# Designing a minibinder for a tetratricopeptide repeat-containing protein

The target is a tetratricopeptide repeat-containing protein from *Picrophilus torridus*.

Target sequence: MNMYEILTNFEMSILMGDVDRSYKILDNAKEHYLKRGRDNNVAFIDNIIKFLQSELNAQELENELLQKKYRRLLLDDVSDYEDYIKSLVYYLEYSVSRYNIRYPYFDSKRANDVI

Starting binder: MRPDEKREYDRLMDAVMRDPSPENYLRLHRAGLRYVRRVADQVDPEVVRFLVERLERRIEALERKIRQ

In silico complex, binder last:
């Protein structure tokens, strides 16, 4: 399974609102590439995860993914890399708003449980 | 989303996970494209274009691969 297929599966899983599958696709892909020493694939996926965890904003994610080292990951599969990355970041930002896709809720205090 | 569409897409995804062949991916992406087009009026138009272009490009590549 190549990077383009992984991203396509991830993008469709988001559209369908399957948040758990979306994270599982990214986690499995990251593990796959880690085992094979594919550091740039891992870093690409990690930046997406950081955005979904609110560790990067949309502009920071776009800037990271536009670096030249990432172009080769999708070279044969996308005709306009810059357009693809801008569209992907736009879609991910849209998805956070529409489908509530975020890092797991961090319950430092149960907002609805007052003891 | 219609429950039958979700079940069919999940079935096709499971088939891809067991056997990531071009034929199975083609079936999955065709089902995905049908879904995107059916819900297009409920989704941001730029997102629709993004997903349709992704799926059409992949479908075309898979069709070429199967024909070889």

All structures and binding effects here are computed, so they are plausible guesses rather than measurements.

## Serine in place of Asp44, glutamine in place of Phe50

Q: How do these loop and helix 3 mutations affect the starting binder?

A: They are predicted to be harmful. Ser44 keeps the hydrogen bonds to target Tyr90 and Tyr94. Phe50 lies against target Glu11, Tyr84, Ser87, Leu88 and Tyr91, whereas glutamine reaches only Ser87. Either mutation could be responsible. The parent sequence, meaning the best design so far, changes only after a helpful step.

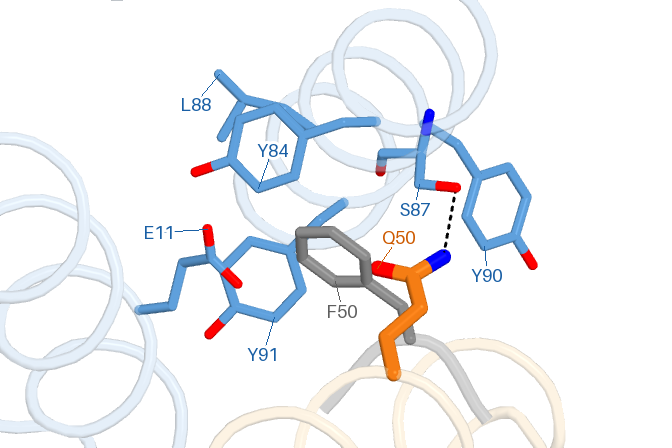
Glutamine (orange) in place of Phe50 (gray), with target residues including Tyr84, Ser87 and Tyr91 (blue). Dashes in these pictures mark polar contacts in a single prediction; the text counts only contacts that most of the models share.

## Arginine in place of Phe50

Q: What if this ring gives way to a positive charge?

A: The mutation is predicted to be harmless, performing much like the parent sequence. Arginine still touches target Ser87 and Leu88, and its salt bridge to target Glu11 may offset the lost aromatic packing.

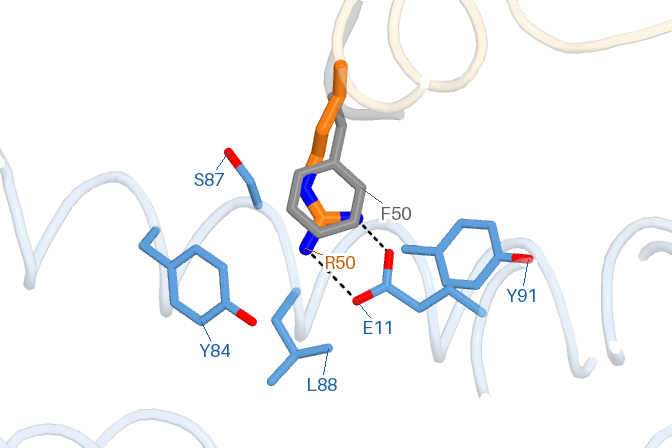
Arginine in place of Phe50, near target Glu11, Ser87 and Leu88.

## Alanine in place of Asp10, methionine in place of Leu51

Q: How does this pair in helices 1 and 3 fare?

A: It is predicted to be harmless. Alanine gives up a salt bridge to target Arg21 but removes a like charge near target Asp18. Methionine keeps target Leu15 and trades target Tyr91 for Glu11 and Met12. Gains and losses may cancel.

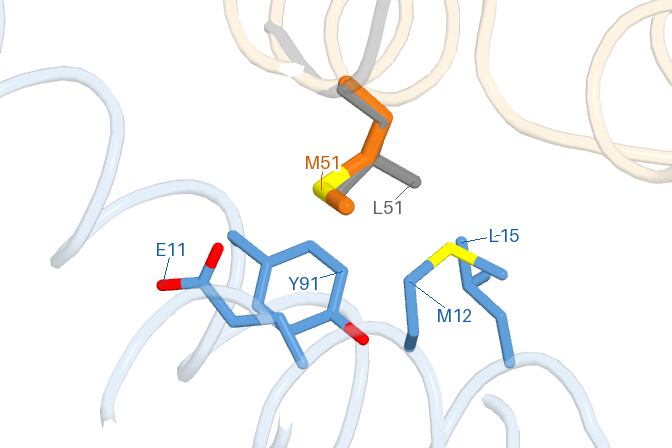
Methionine in place of Leu51, with target Glu11, Met12, Leu15 and Tyr91.

## Glycine in place of Asp44

Q: What happens when this loop residue has no side chain?

A: The predicted effect is harmful. Aspartate packs against and hydrogen-bonds to target Tyr90 and Tyr94, while glycine makes no lasting contact. Its flexibility may also loosen the loop.

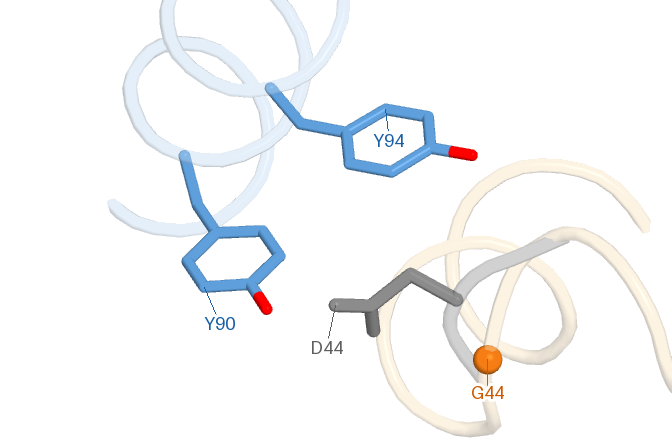
Glycine in place of Asp44, beside target Tyr90 and Tyr94.

## Tryptophan in place of Gln42, glutamate in place of Asp44

Q: What do larger residues do where helix 2 meets the loop?

A: Together they are predicted to be very harmful. Tryptophan retains the backbone hydrogen bond to target Arg98. Glutamate still touches target Tyr90 and Tyr94 but loses the backbone bond to the latter. That may contribute, though neither mutation is tested alone.

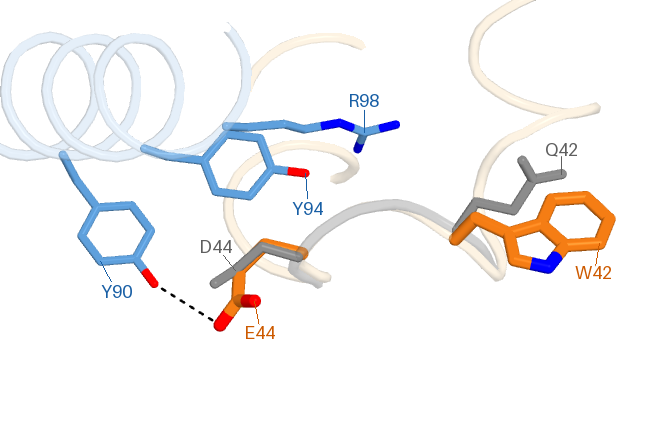
Tryptophan in place of Gln42 and glutamate in place of Asp44, with target Tyr90, Tyr94 and Arg98.

## Leucine in place of Glu46, glutamine in place of Leu55

Q: What follows from redistributing polarity along helix 3?

A: This step is predicted to be helpful, and both mutations enter the parent sequence. Position 46 still touches target Tyr90, position 55 still touches target Met12, and binder His29 gains contact with target Thr8. Leucine may suit the aromatic ring better than glutamate does, but the credit cannot be divided.

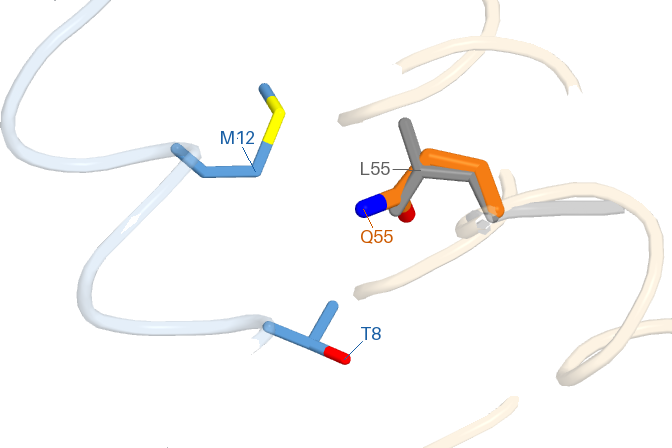
Glutamine in place of Leu55, near target Thr8 and Met12.

## Glutamate in place of Gln55

Q: What if the new amide becomes an acid?

A: That is predicted to be very harmful. Glutamine rests against target Met12, whereas glutamate only grazes it and target Thr8. A negative charge may be costly beside nonpolar methionine on an already acidic helix.

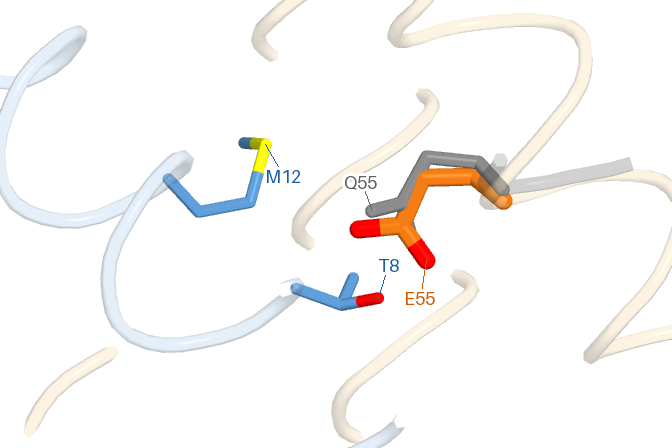
Glutamate in place of Gln55, near target Thr8 and Met12.

## Lysine in place of Arg54

Q: Does the kind of positive charge matter here in helix 3?

A: The swap is predicted to be harmless. Lysine preserves the salt bridge to target Glu11 and hydrogen bond to target Thr8. It bonds to target Tyr84 instead of Tyr4, apparently an even trade.

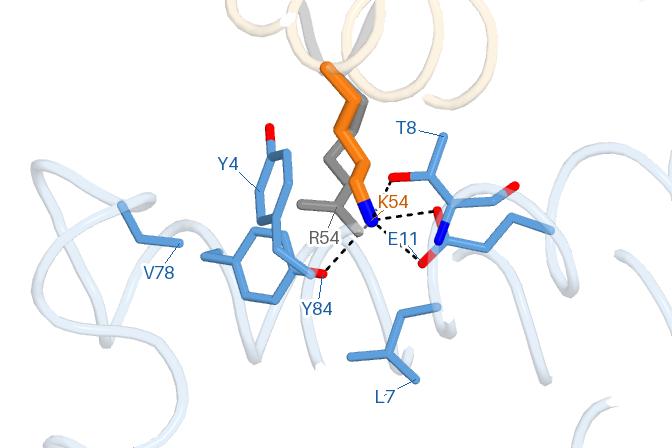
Lysine in place of Arg54, among target Tyr4, Thr8, Glu11 and Tyr84.

## Isoleucine in place of Gln55, glutamine in place of Arg57

Q: How does helix 3 take this pair?

A: The combination is predicted to be very harmful. Isoleucine still touches target Met12, and Gln57 hydrogen-bonds to target Tyr4, which arginine only brushes. Elsewhere, binder Lys6 and His29 lose their bonds to target Asp18 and Glu5, hinting at a wider shift that either mutation could cause.

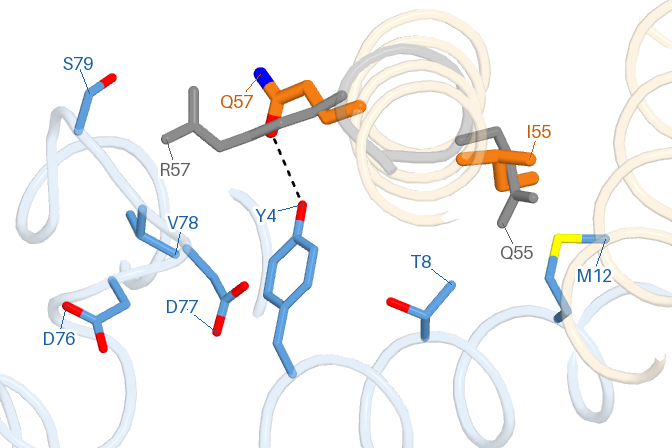
Isoleucine in place of Gln55 and glutamine in place of Arg57, with target Tyr4, Met12 and Asp77.

## Isoleucine in place of Leu28, histidine in place of Asp44

Q: What comes of changing helix 2 and the loop together?

A: The predicted result is very harmful. Position 28 loses only a faint contact with target Asn9. Histidine keeps a hydrogen bond to target Tyr90 but loses packing there and the backbone bond to target Tyr94. The loop is a plausible culprit, though isoleucine could also disturb its helix.

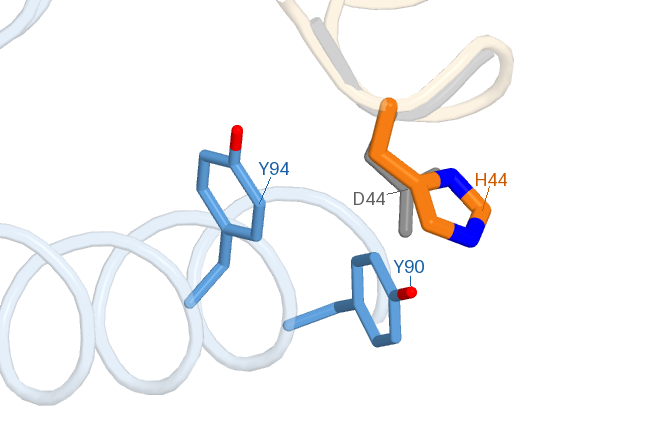
Histidine in place of Asp44, beside target Tyr90 and Tyr94.

## Phenylalanine in place of Tyr25, tyrosine in place of Leu46

Q: What do these rings in helices 2 and 3 do?

A: They are predicted to be harmless. Phenylalanine keeps the contacts with target Met1 and Glu5. Tyr46 stays against target Tyr90 and adds a hydrogen bond to target Ser87, without a net gain for the pair.

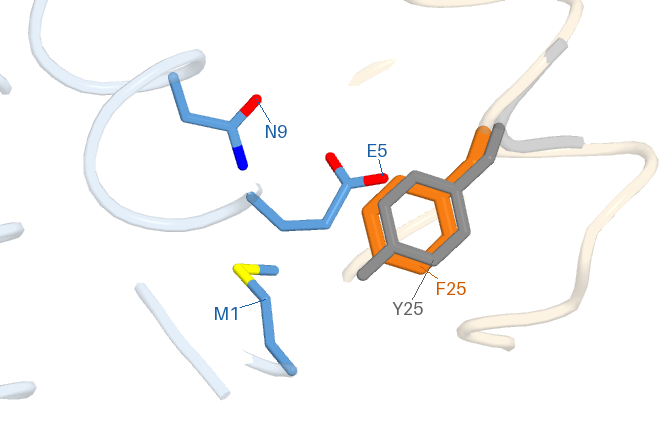
Phenylalanine in place of Tyr25, near target Met1, Glu5 and Asn9.

## Serine in place of Val43

Q: How does a small polar residue fare at this loop position?

A: It is predicted to be very harmful. Valine nestles against target Leu15 and Tyr94, which serine scarcely reaches, and binder Phe50 loses target Glu11 and Tyr84. This patch probably needs nonpolar bulk.

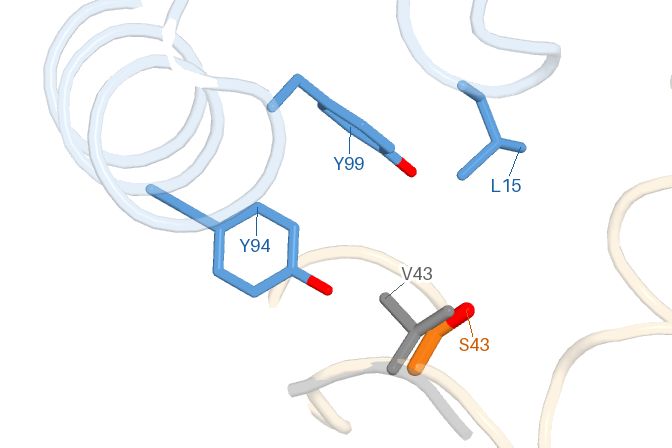
Serine in place of Val43, with target Leu15, Tyr94 and Tyr99.

## Methionine in place of Gln55

Q: What about a flexible nonpolar chain at this helix 3 site?

A: Methionine is predicted to be harmful. It touches target Met12 as glutamine does, so the local contact does not explain the result. Farther away, binder Lys6 and Asp10 lose their salt bridges to target Asp18 and Arg21.

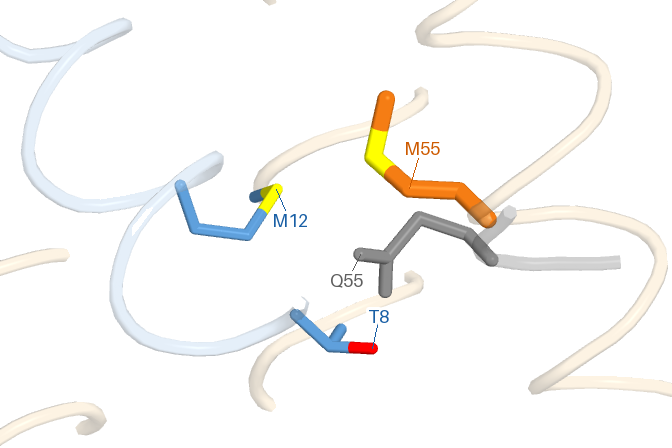
Methionine in place of Gln55, near target Thr8 and Met12.

## Asparagine in place of Arg54

Q: What does a short, neutral amide do here?

A: It is predicted to be helpful and joins the parent sequence. Asparagine hydrogen-bonds to target Tyr4 and Glu11, giving up the salt bridge and the bond to target Thr8. Meanwhile, binder Arg49 gains a salt bridge to target Asp83 and a hydrogen bond to target Ser87. The shorter side chain may let helix 3 settle more favorably.

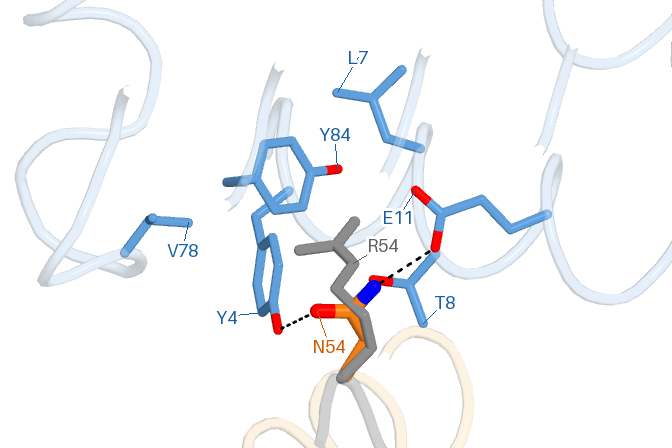
Asparagine in place of Arg54, among target Tyr4, Thr8, Glu11 and Tyr84.

## Leucine in place of Gln42

Q: What if helix 2 ends in a nonpolar residue?

A: The change is predicted to be harmless. The hydrogen bond to target Arg98 comes from the binder's backbone and survives, so the side chain may matter little.

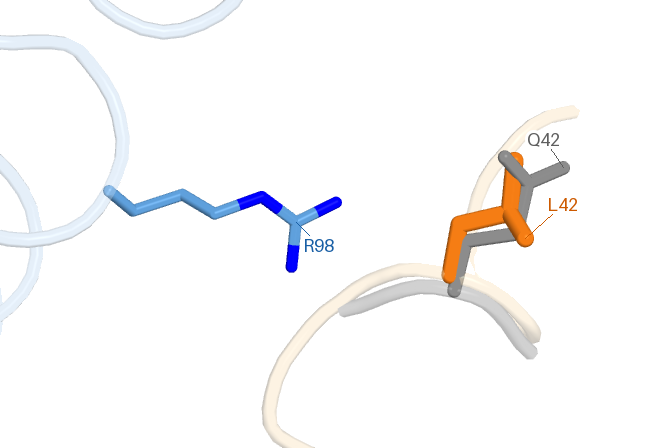
Leucine in place of Gln42, beside target Arg98.

## Tyrosine in place of Leu51

Q: How does a ring fare at this helix 3 position?

A: Tyrosine is predicted to be very harmful. It touches target Met12 instead of target Glu11, Leu15 and Tyr91, and binder Gln42 and Arg49 lose their bonds to target Arg98 and Asp83. The ring is probably too bulky for leucine's space.

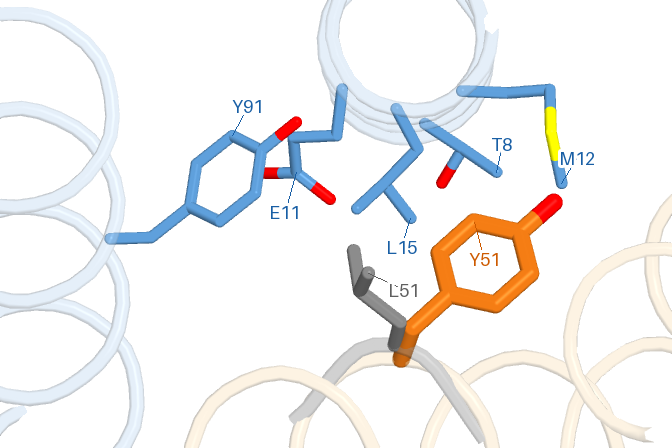
Tyrosine in place of Leu51, with target Glu11, Met12, Leu15 and Tyr91.

## Tyrosine in place of Val43

Q: What does the same ring do in the loop?

A: Here it is predicted to be harmless. It keeps contact with target Tyr94, adds target Leu15 and Arg98, and hydrogen-bonds to target Tyr99. There seems to be room, though the extra contacts bring no clear gain.

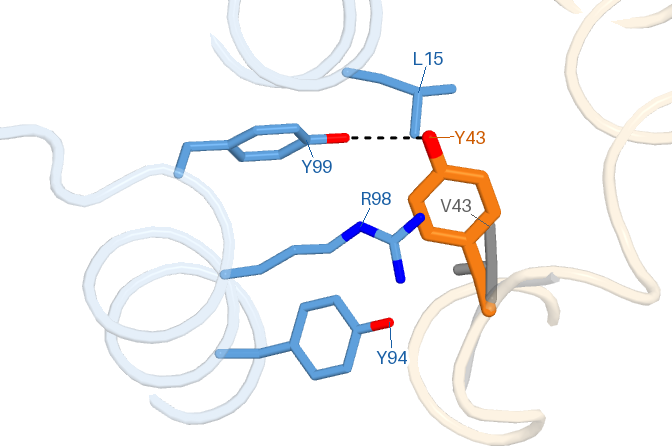
Tyrosine in place of Val43, with target Leu15, Tyr94, Arg98 and Tyr99.

## Leucine in place of Val47, tyrosine in place of Arg57

Q: What is the effect of these helix 3 mutations?

A: Jointly they are predicted to be very harmful. Leucine keeps target Tyr90, Tyr91 and Tyr94, while position 57 moves from target Tyr4 to Asp77. Binder Val43 and Asp44 lose interactions with target Tyr94, and binder Gln42 with target Arg98. Leucine may crowd the loop aside, but its effect is not isolated.

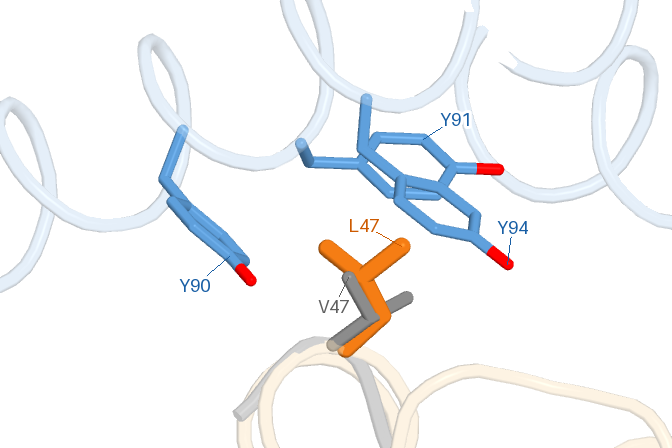
Leucine in place of Val47, among target Tyr90, Tyr91 and Tyr94.

## The resulting design and what this target wants

The best design carries leucine in place of Glu46, asparagine in place of Arg54 and glutamine in place of Leu55. It is predicted to be far better than the start, with a confidently modelled interface.

Final binder: MRPDEKREYDRLMDAVMRDPSPENYLRLHRAGLRYVRRVADQVDPLVVRFLVENQERRIEALERKIRQ

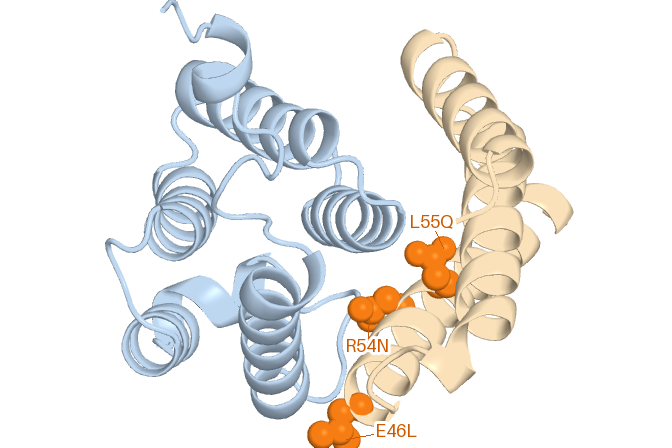
The final complex, with the target pale blue, the binder pale orange and the changed side chains as orange spheres.

The predictions favor close nonpolar packing around target Leu15, Tyr90, Tyr91 and Tyr94, supplied by binder Val43, Leu46, Val47, Phe50 and Leu51, with Asp44 securing the loop through hydrogen bonds. Tyrosine at 43, arginine at 50 and methionine at 51 appear tolerable.

Facing target Tyr4, Glu11 and Met12, they favor neutral amides: asparagine at binder position 54 and glutamine at 55. Salt bridges from binder Lys6, Arg49 and Arg58 to target Asp18, Asp83 and Glu5 accompany these contacts.

They argue against serine at binder position 43, glycine at 44, tyrosine at 51, and glutamate or methionine at 55. Other replacements for Asp44, leucine at 47, isoleucine at 55 and replacements for Arg57 also look risky, although that evidence comes only from paired mutations.